Engineer: The target is small ribosomal subunit protein uS15.

Target sequence: MALSAQEKDAIVKEHQTSETDTGSPEVQIALLTANINKLQGHFADHKQDHHSRRGLIRMVNQRRKLLDYLKGKDVNRYAALIQKLGLRR

Starting nanobody, numbered sequentially like the target: EVQLVESGGGLVQAGGSLGLSCSASGLTSNIIMDGWYRQAPGKQREFVARIMYLGETHYADTVKGRFTISRDNAKNTVYLQMNSLKPEDTAVYYCSSLDDDGDEYWGQGTLVTVSS

A model of the two together, with the target as the first chain:
Amino acid sequence: MALSAQEKDAIVKEHQTSETDTGSPEVQIALLTANINKLQGHFADHKQDHHSRRGLIRMVNQRRKLLDYLKGKDVNRYAALIQKLGLRR
Amino acid sequence: EVQLVESGGGLVQAGGSLGLSCSASGLTSNIIMDGWYRQAPGKQREFVARIMYLGETHYADTVKGRFTISRDNAKNTVYLQMNSLKPEDTAVYYCSSLDDDGDEYWGQGTLVTVSS
Repeated sequence: MALSAQEKDAIVKEHQTSETDTGSPEVQIALLTANINKLQGHFADHKQDHHSRRGLIRMVNQRRKLLDYLKGKDVNRYAALIQKLGLRR
Repeated sequence: EVQLVESGGGLVQAGGSLGLSCSASGLTSNIIMDGWYRQAPGKQREFVARIMYLGETHYADTVKGRFTISRDNAKNTVYLQMNSLKPEDTAVYYCSSLDDDGDEYWGQGTLVTVSS
């Protein structure tokens, strides 16, 4: 249930801080958020399997780590990203 | 010991509304998602709604637009607001939580009966 190359590219372009940015916290968090939402949609339609649950936990934890990093570096970028992605603390 | 306790179940007429809550105690790890499931007599337990730690929600197609899941992190309580109830919503409703160690917790359930 991975993102397609087209989905990834759209997310990178929407969140990149420059045309060459593929690894900023904003891009990484946006990609994780899209993957988490896609996996969650799968759980809503199908019985959860052990591997998918483990992957979800890993992604949620990684996103939290990146969000904490971004908040510590620049609270305004953090707040803007949270609002843009429709997340709450 | 982690305990989840559901409340708010009862009898309600079709078209009515009912709010369920699920209080957690004894948590020593971070919760990454909470959910509501239901089981009608003679049927398998089915997914109703899920909320991720940062507020992302997902709903079963049969309840989308009528039910709303929410969470109060300060109270360690998850809620299910059920509107426009139908007799088909009659079931025992269970809450569940998944922590960041991968441990899953379940409540004992609360009965919701929707009469016509």

Analyst: All structures and binding effects here are computed predictions, not measurements.

Engineer: The first step gives the binder leucine in place of Ile32 and aspartate in place of Glu104. What happens?

Analyst: Ile32, in CDR1, touches target Ile57 and Val60; Glu104, in CDR3, pairs with target Arg53. The ranking is about level, so the start remains the baseline. Leucine meets target Asn61 and Arg64 instead and aspartate keeps the salt bridge, suggesting an even trade.

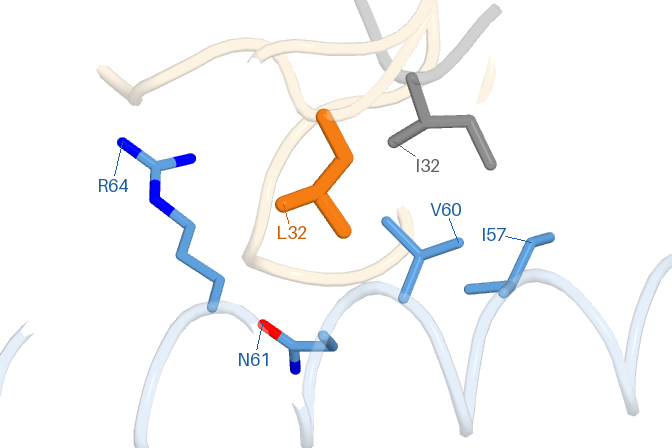
Leucine (orange) in place of binder Ile32 (gray), with target Ile57, Val60, Asn61 and Arg64 (blue). The close-ups each come from a single predicted structure, whose polar contacts are dashed; some don't hold up in repeat predictions, and the text doesn't count them.

Engineer: Arginine in place of Leu54 and glutamate in place of Asp100?

Analyst: Leu54, in CDR2, contacts target Leu87, Arg88 and Arg89; Asp100, in CDR3, pairs with target Arg64. Predicted affinity falls, and the pose is uncertain. Arginine may be unwelcome among the target's own arginines.

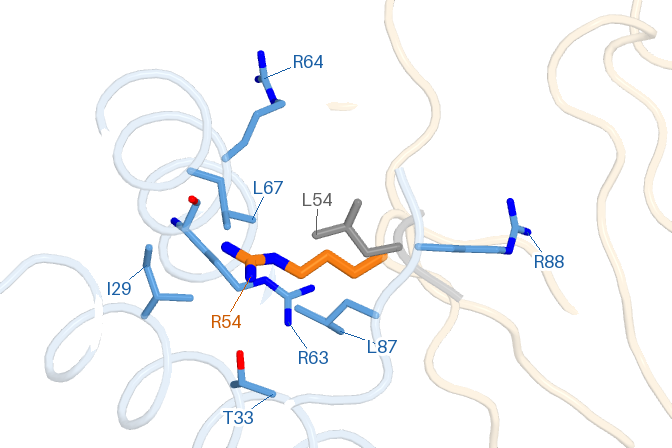
Arginine in place of binder Leu54, overlaid on the baseline pose near target Arg63, Leu87 and Arg88.

Engineer: Glycine in place of both Glu56 and Tyr59?

Analyst: In CDR2, Glu56 pairs with target Arg63 and touches Leu87; binder Tyr59 has no steady partner. This ranks worse, with no reliable placement. Glycines remove the acid and may loosen the backbone.

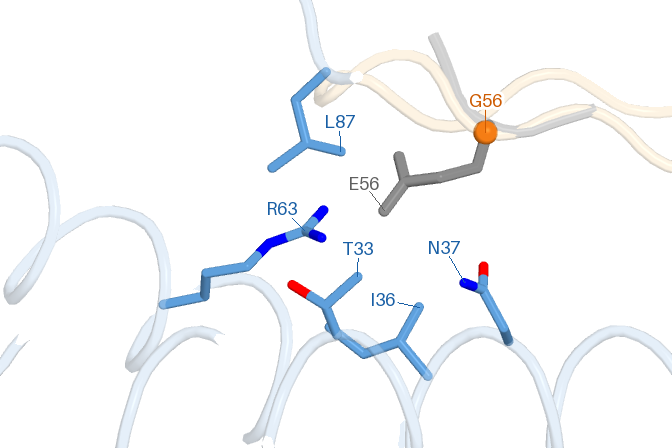
Glycine in place of binder Glu56, overlaid on the baseline pose near target Arg63 and Leu87.

Engineer: Methionine in place of Asp100 and arginine in place of Gly102?

Analyst: Asp100 pairs with target Arg64, while binder Gly102 grazes target Arg53 and Ile57. The variant ranks lower. Its geometry is unclear, but a more positive CDR3 plausibly suits this basic surface poorly.

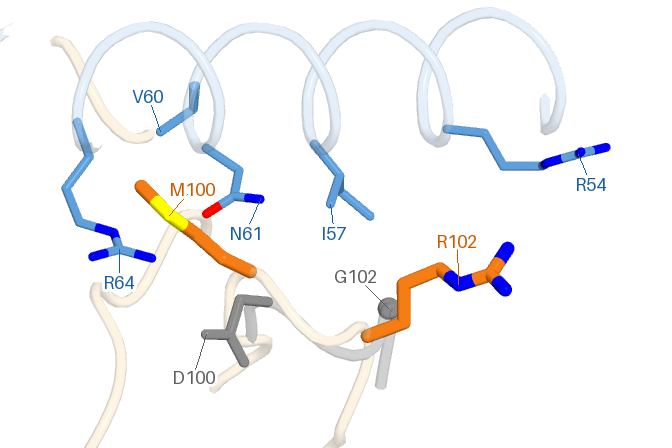
Methionine and arginine in place of binder Asp100 and Gly102, with target Ile57 and Arg64.

Engineer: What about histidine in place of Asn30, asparagine in place of Leu54, isoleucine in place of Asp100 and tyrosine in place of Gly102?

Analyst: Asn30, in CDR1, brushes target Arg64; the others meet the target's tail around Leu87 and its Arg53–Arg64 stretch. The set is predicted to destabilize the complex. No clear pose emerges, though losing both a hydrophobic contact and a salt bridge may contribute.

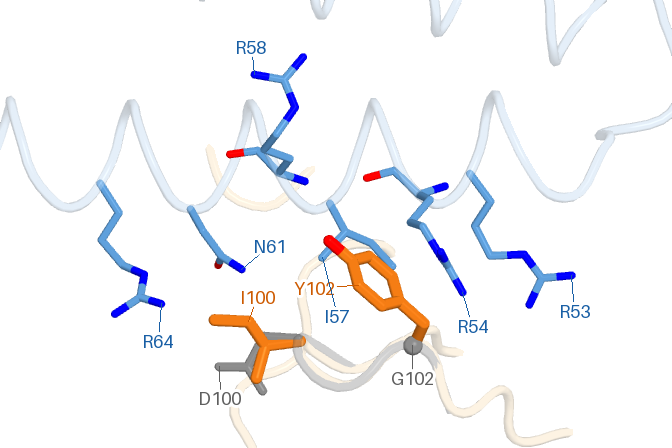
Isoleucine and tyrosine in place of binder Asp100 and Gly102, overlaid on the baseline pose near target Ile57 and Arg64.

Engineer: Isoleucine in place of Met52?

Analyst: This CDR2 methionine rests against target Gln40 and Leu56. The mutation ranks better and becomes the baseline. Isoleucine meets target Val60, and binder Tyr53 gains target Arg64, although binder Arg50 loses its packing against target Gln40. A compact, branched side chain may fit this helix face better.

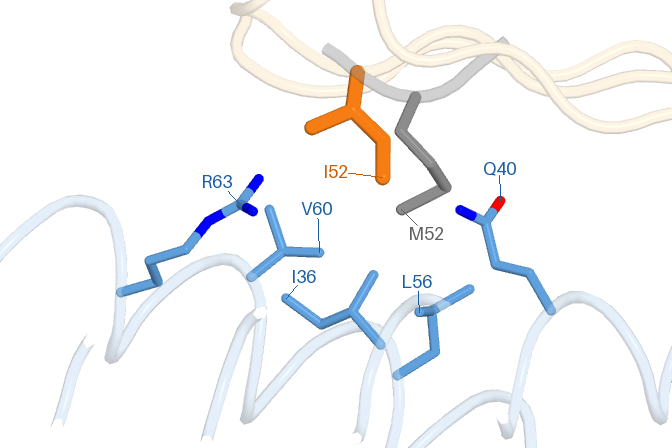
Isoleucine in place of binder Met52, with target Gln40, Leu56 and Val60.

Engineer: Tyrosine in place of both Ile32 and Gly102, valine in place of Ile52 and glycine in place of Ser96?

Analyst: Both isoleucines touch target Val60. In CDR3, Ser96 hydrogen-bonds to target Arg53, and Gly102 skims target Asn61. Predicted affinity falls sharply. The pose is unresolved; crowding by the tyrosines or the lost hydrogen bond could matter.

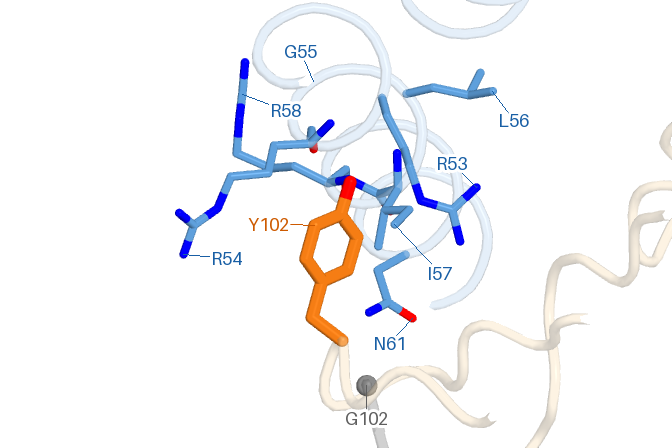
Tyrosine in place of binder Gly102, overlaid on the baseline pose near target Arg53, Ile57 and Asn61.

Engineer: Tyrosine in place of Asn30?

Analyst: Asn30 has no lasting target contact in this baseline. The step ranks worse, with no dependable contacts to explain why.

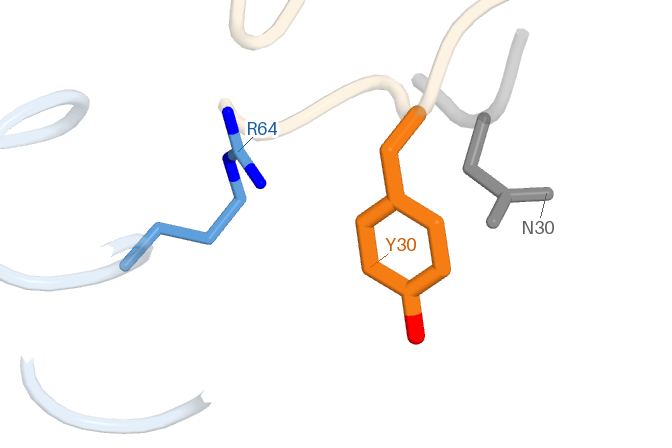
Tyrosine in place of binder Asn30, overlaid on the baseline pose near target Arg64.

Engineer: Valine in place of both Ile52 and Gly102, phenylalanine in place of Leu98 and glycine in place of Asp101?

Analyst: Binder Ile52, Leu98 and Gly102 touch target Val60, Ile57 and, faintly, Asn61, respectively; Asp101 lacks a steady partner. This ranks far lower and cannot be placed reliably. Disturbed hydrophobic packing is one possible cause.

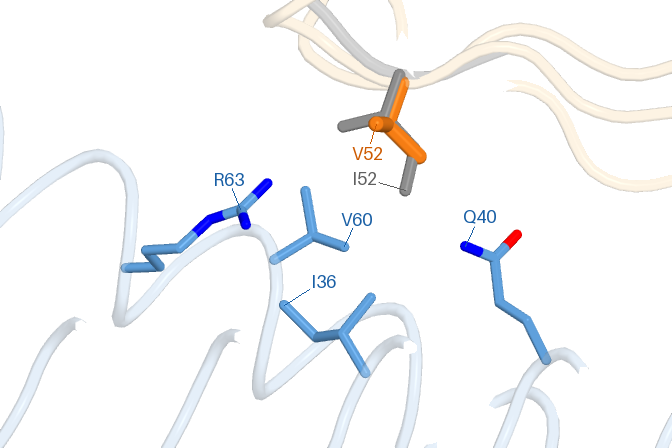
Valine in place of binder Ile52, overlaid on the baseline pose near target Ile36 and Val60.

Engineer: Phenylalanine in place of Leu54 and isoleucine in place of Glu104?

Analyst: Leu54 lies against target Leu87, and Glu104 pairs with target Arg53. Predicted affinity falls. The arrangement is uncertain, but isoleucine cannot keep the salt bridge, and the ring may be too bulky.

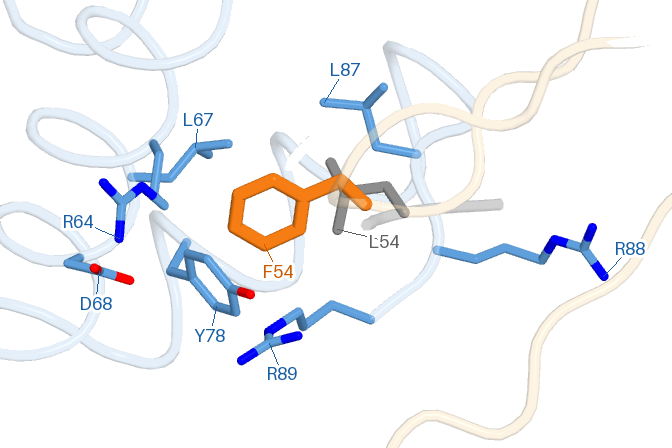
Phenylalanine in place of binder Leu54, with target Leu67 and Leu87.

Engineer: How about tyrosine in place of Asn30, proline in place of Leu54, aspartate in place of Glu56 and glutamate in place of Asp100?

Analyst: Asn30 lacks a partner, Leu54 touches target Leu87, Glu56 pairs with target Arg63, and Asp100 now only grazes target Asn61 and Arg64. The combination ranks higher and is carried forward.

The pose shifts. Proline meets target Leu67 and Leu87, aspartate keeps the bridge, and target Arg64 gains tyrosine packing and a salt bridge from glutamate. Binder His58 adds hydrogen bonds to target Asn37 and Gln40. Since the tyrosine alone ranks worse, the mutations may depend on one another.

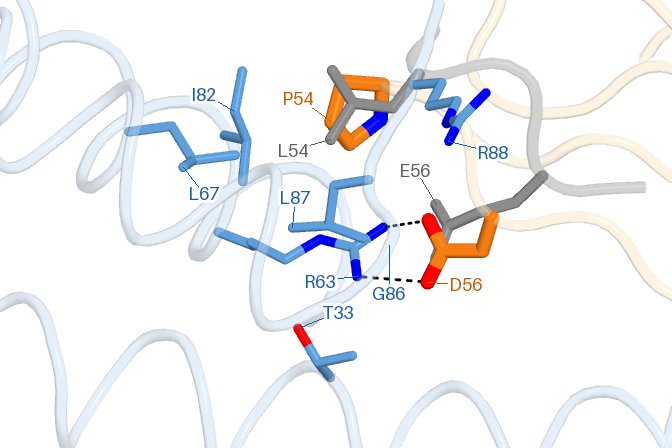
Proline and aspartate in place of binder Leu54 and Glu56, with target Arg63, Leu67 and Leu87.

Engineer: Phenylalanine in place of Tyr30, leucine in place of Pro54, aspartate in place of Gly55 and glutamate in place of Asp56?

Analyst: Gly55 skims the target's tail; the others hold target Arg64, Leu67, Leu87 and Arg63. This ranks far worse. The arginine contacts persist, but leucine moves to target Arg88, and binder His58 loses target Asn37. Lost packing against the two target leucines may be costly.

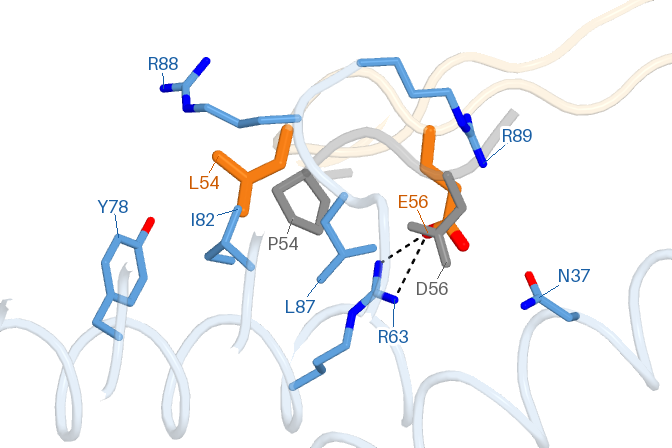
Leucine and glutamate in place of binder Pro54 and Asp56, with target Arg63, Leu87 and Arg88.

Engineer: Isoleucine in place of His58?

Analyst: This CDR2 histidine lies against target Asn37 and Gln40, hydrogen-bonding to both. The mutation ranks lower. Isoleucine retains only the Gln40 packing, perhaps covering these amides less well than a flat ring.

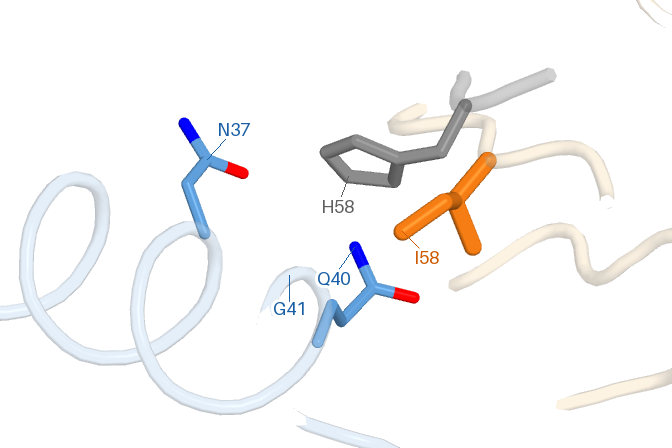
Isoleucine in place of binder His58, with target Asn37 and Gln40.

Engineer: Threonine in place of Asp34 and phenylalanine in place of His58?

Analyst: Asp34, in CDR1, has no consistent contact; His58 engages target Asn37 and Gln40. Predicted affinity rises, making this the baseline. Phenylalanine covers both without hydrogen bonds, suggesting ring shape matters. Threonine makes no steady contact but could contribute indirectly.

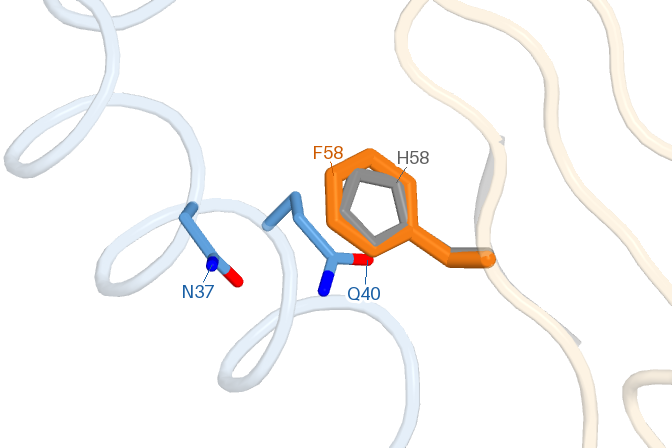
Phenylalanine in place of binder His58, with target Asn37 and Gln40.

Engineer: Glutamine in place of Tyr53?

Analyst: Tyr53 leans on target Arg64 and makes a backbone hydrogen bond to target Arg63. The ranking hardly moves, and the baseline stays. Glutamine keeps only the hydrogen bond, so the ring seems dispensable.

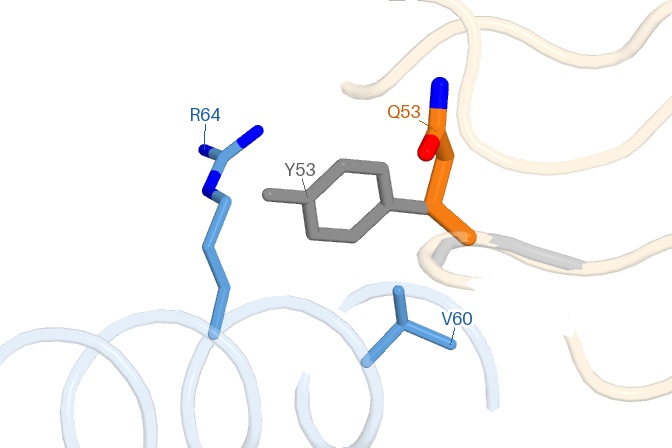
Glutamine in place of binder Tyr53, with target Val60 and Arg64.

Engineer: Serine in place of Pro54?

Analyst: Proline sits against target Leu67 and Leu87. Serine is predicted to destabilize the complex greatly, leaving the pose in doubt. It probably sacrifices both nonpolar contact and loop rigidity.

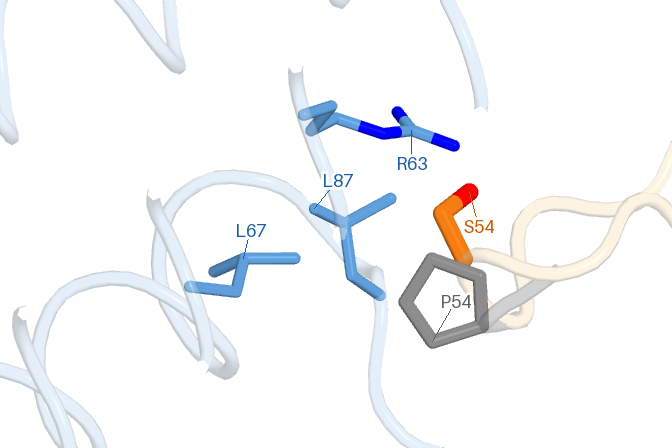
Serine in place of binder Pro54, overlaid on the baseline pose near target Leu67 and Leu87.

Engineer: Leucine in place of Pro54 and lysine in place of Phe58?

Analyst: Pro54 meets those same leucines, and Phe58 covers target Asn37 and Gln40. The pair ranks far lower, without a trustworthy pose. Replacing both rings with flexible chains may undo their fit.

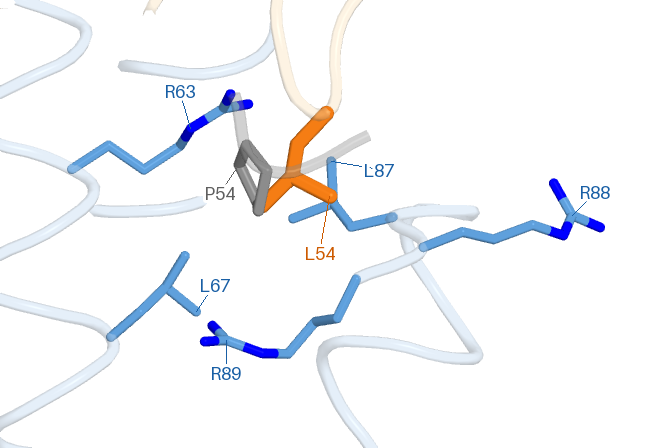
Leucine in place of binder Pro54, with target Leu67 and Leu87.

Engineer: Phenylalanine in place of Met33 and asparagine in place of Asp56?

Analyst: Met33, in CDR1, touches target Phe43 and Leu56; binder Asp56 pairs with target Arg63. Predicted affinity falls. Phenylalanine loses target Phe43, while asparagine trades the salt bridge for hydrogen bonds to target Asn37 and Arg63. Either loss could be responsible.

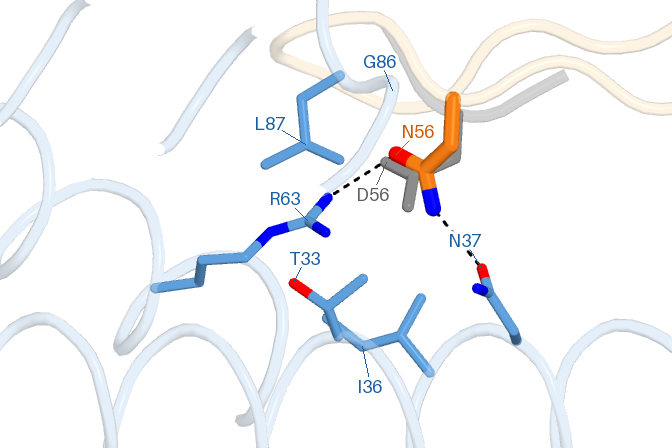
Asparagine in place of binder Asp56, with target Asn37 and Arg63.

Engineer: Aspartate in place of Gly55?

Analyst: This CDR2 glycine lightly brushes target Gly86, Leu87 and Arg88. The step ranks worse. Aspartate adds packing and hydrogen bonds along target Leu87 to Arg89, so contacts don't explain it; the turn may need glycine's backbone freedom.

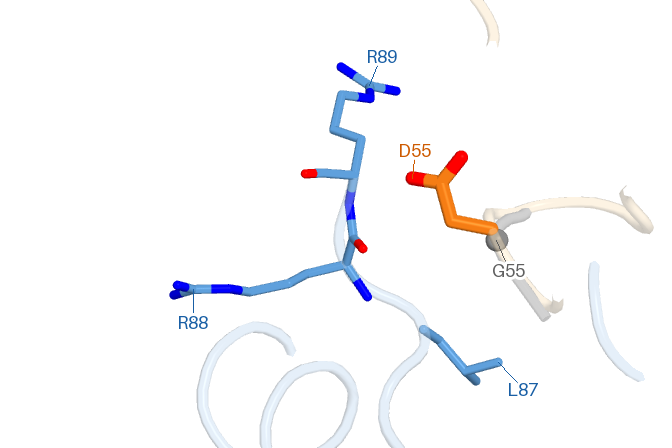
Aspartate in place of binder Gly55, with target Leu87, Arg88 and Arg89.

Engineer: Which design ranks highest overall?

Analyst: The baseline carrying Tyr30, Thr34, Ile52, Pro54, Asp56, Phe58 and Glu100: EVQLVESGGGLVQAGGSLGLSCSASGLTSYIIMTGWYRQAPGKQREFVARIIYPGDTFYADTVKGRFTISRDNAKNTVYLQMNSLKPEDTAVYYCSSLDEDGDEYWGQGTLVTVSS

It ranks far better than the start, with moderate confidence in its predicted interface.

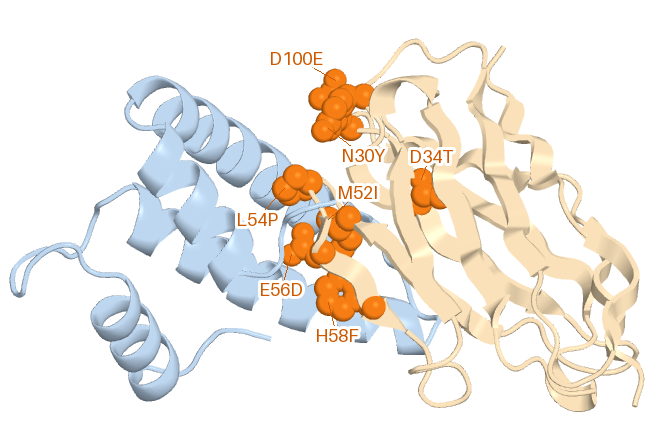
The final complex, target pale blue and binder pale orange, with mutated side chains as orange spheres.

Engineer: What does this target want from a binder?

Analyst: The predictions favor hydrophobic packing bordered by acids. Binder Ile32, Met33, Ile52 and Leu98 cover the target's helical patch around Leu56, Ile57 and Val60. CDR2 does best with proline at 54 against target Leu67 and Leu87, glycine at 55, and a flat ring at 58 over target Asn37 and Gln40. Acids at binder 56 and 100 pair with target Arg63 and Arg64. Among the gains, only Ile52 is isolated; the rest come in combinations.

The predictions disfavor removing those acids, adding positive charge at the interface or enlarging binder Gly102, though that evidence also comes from combined mutations.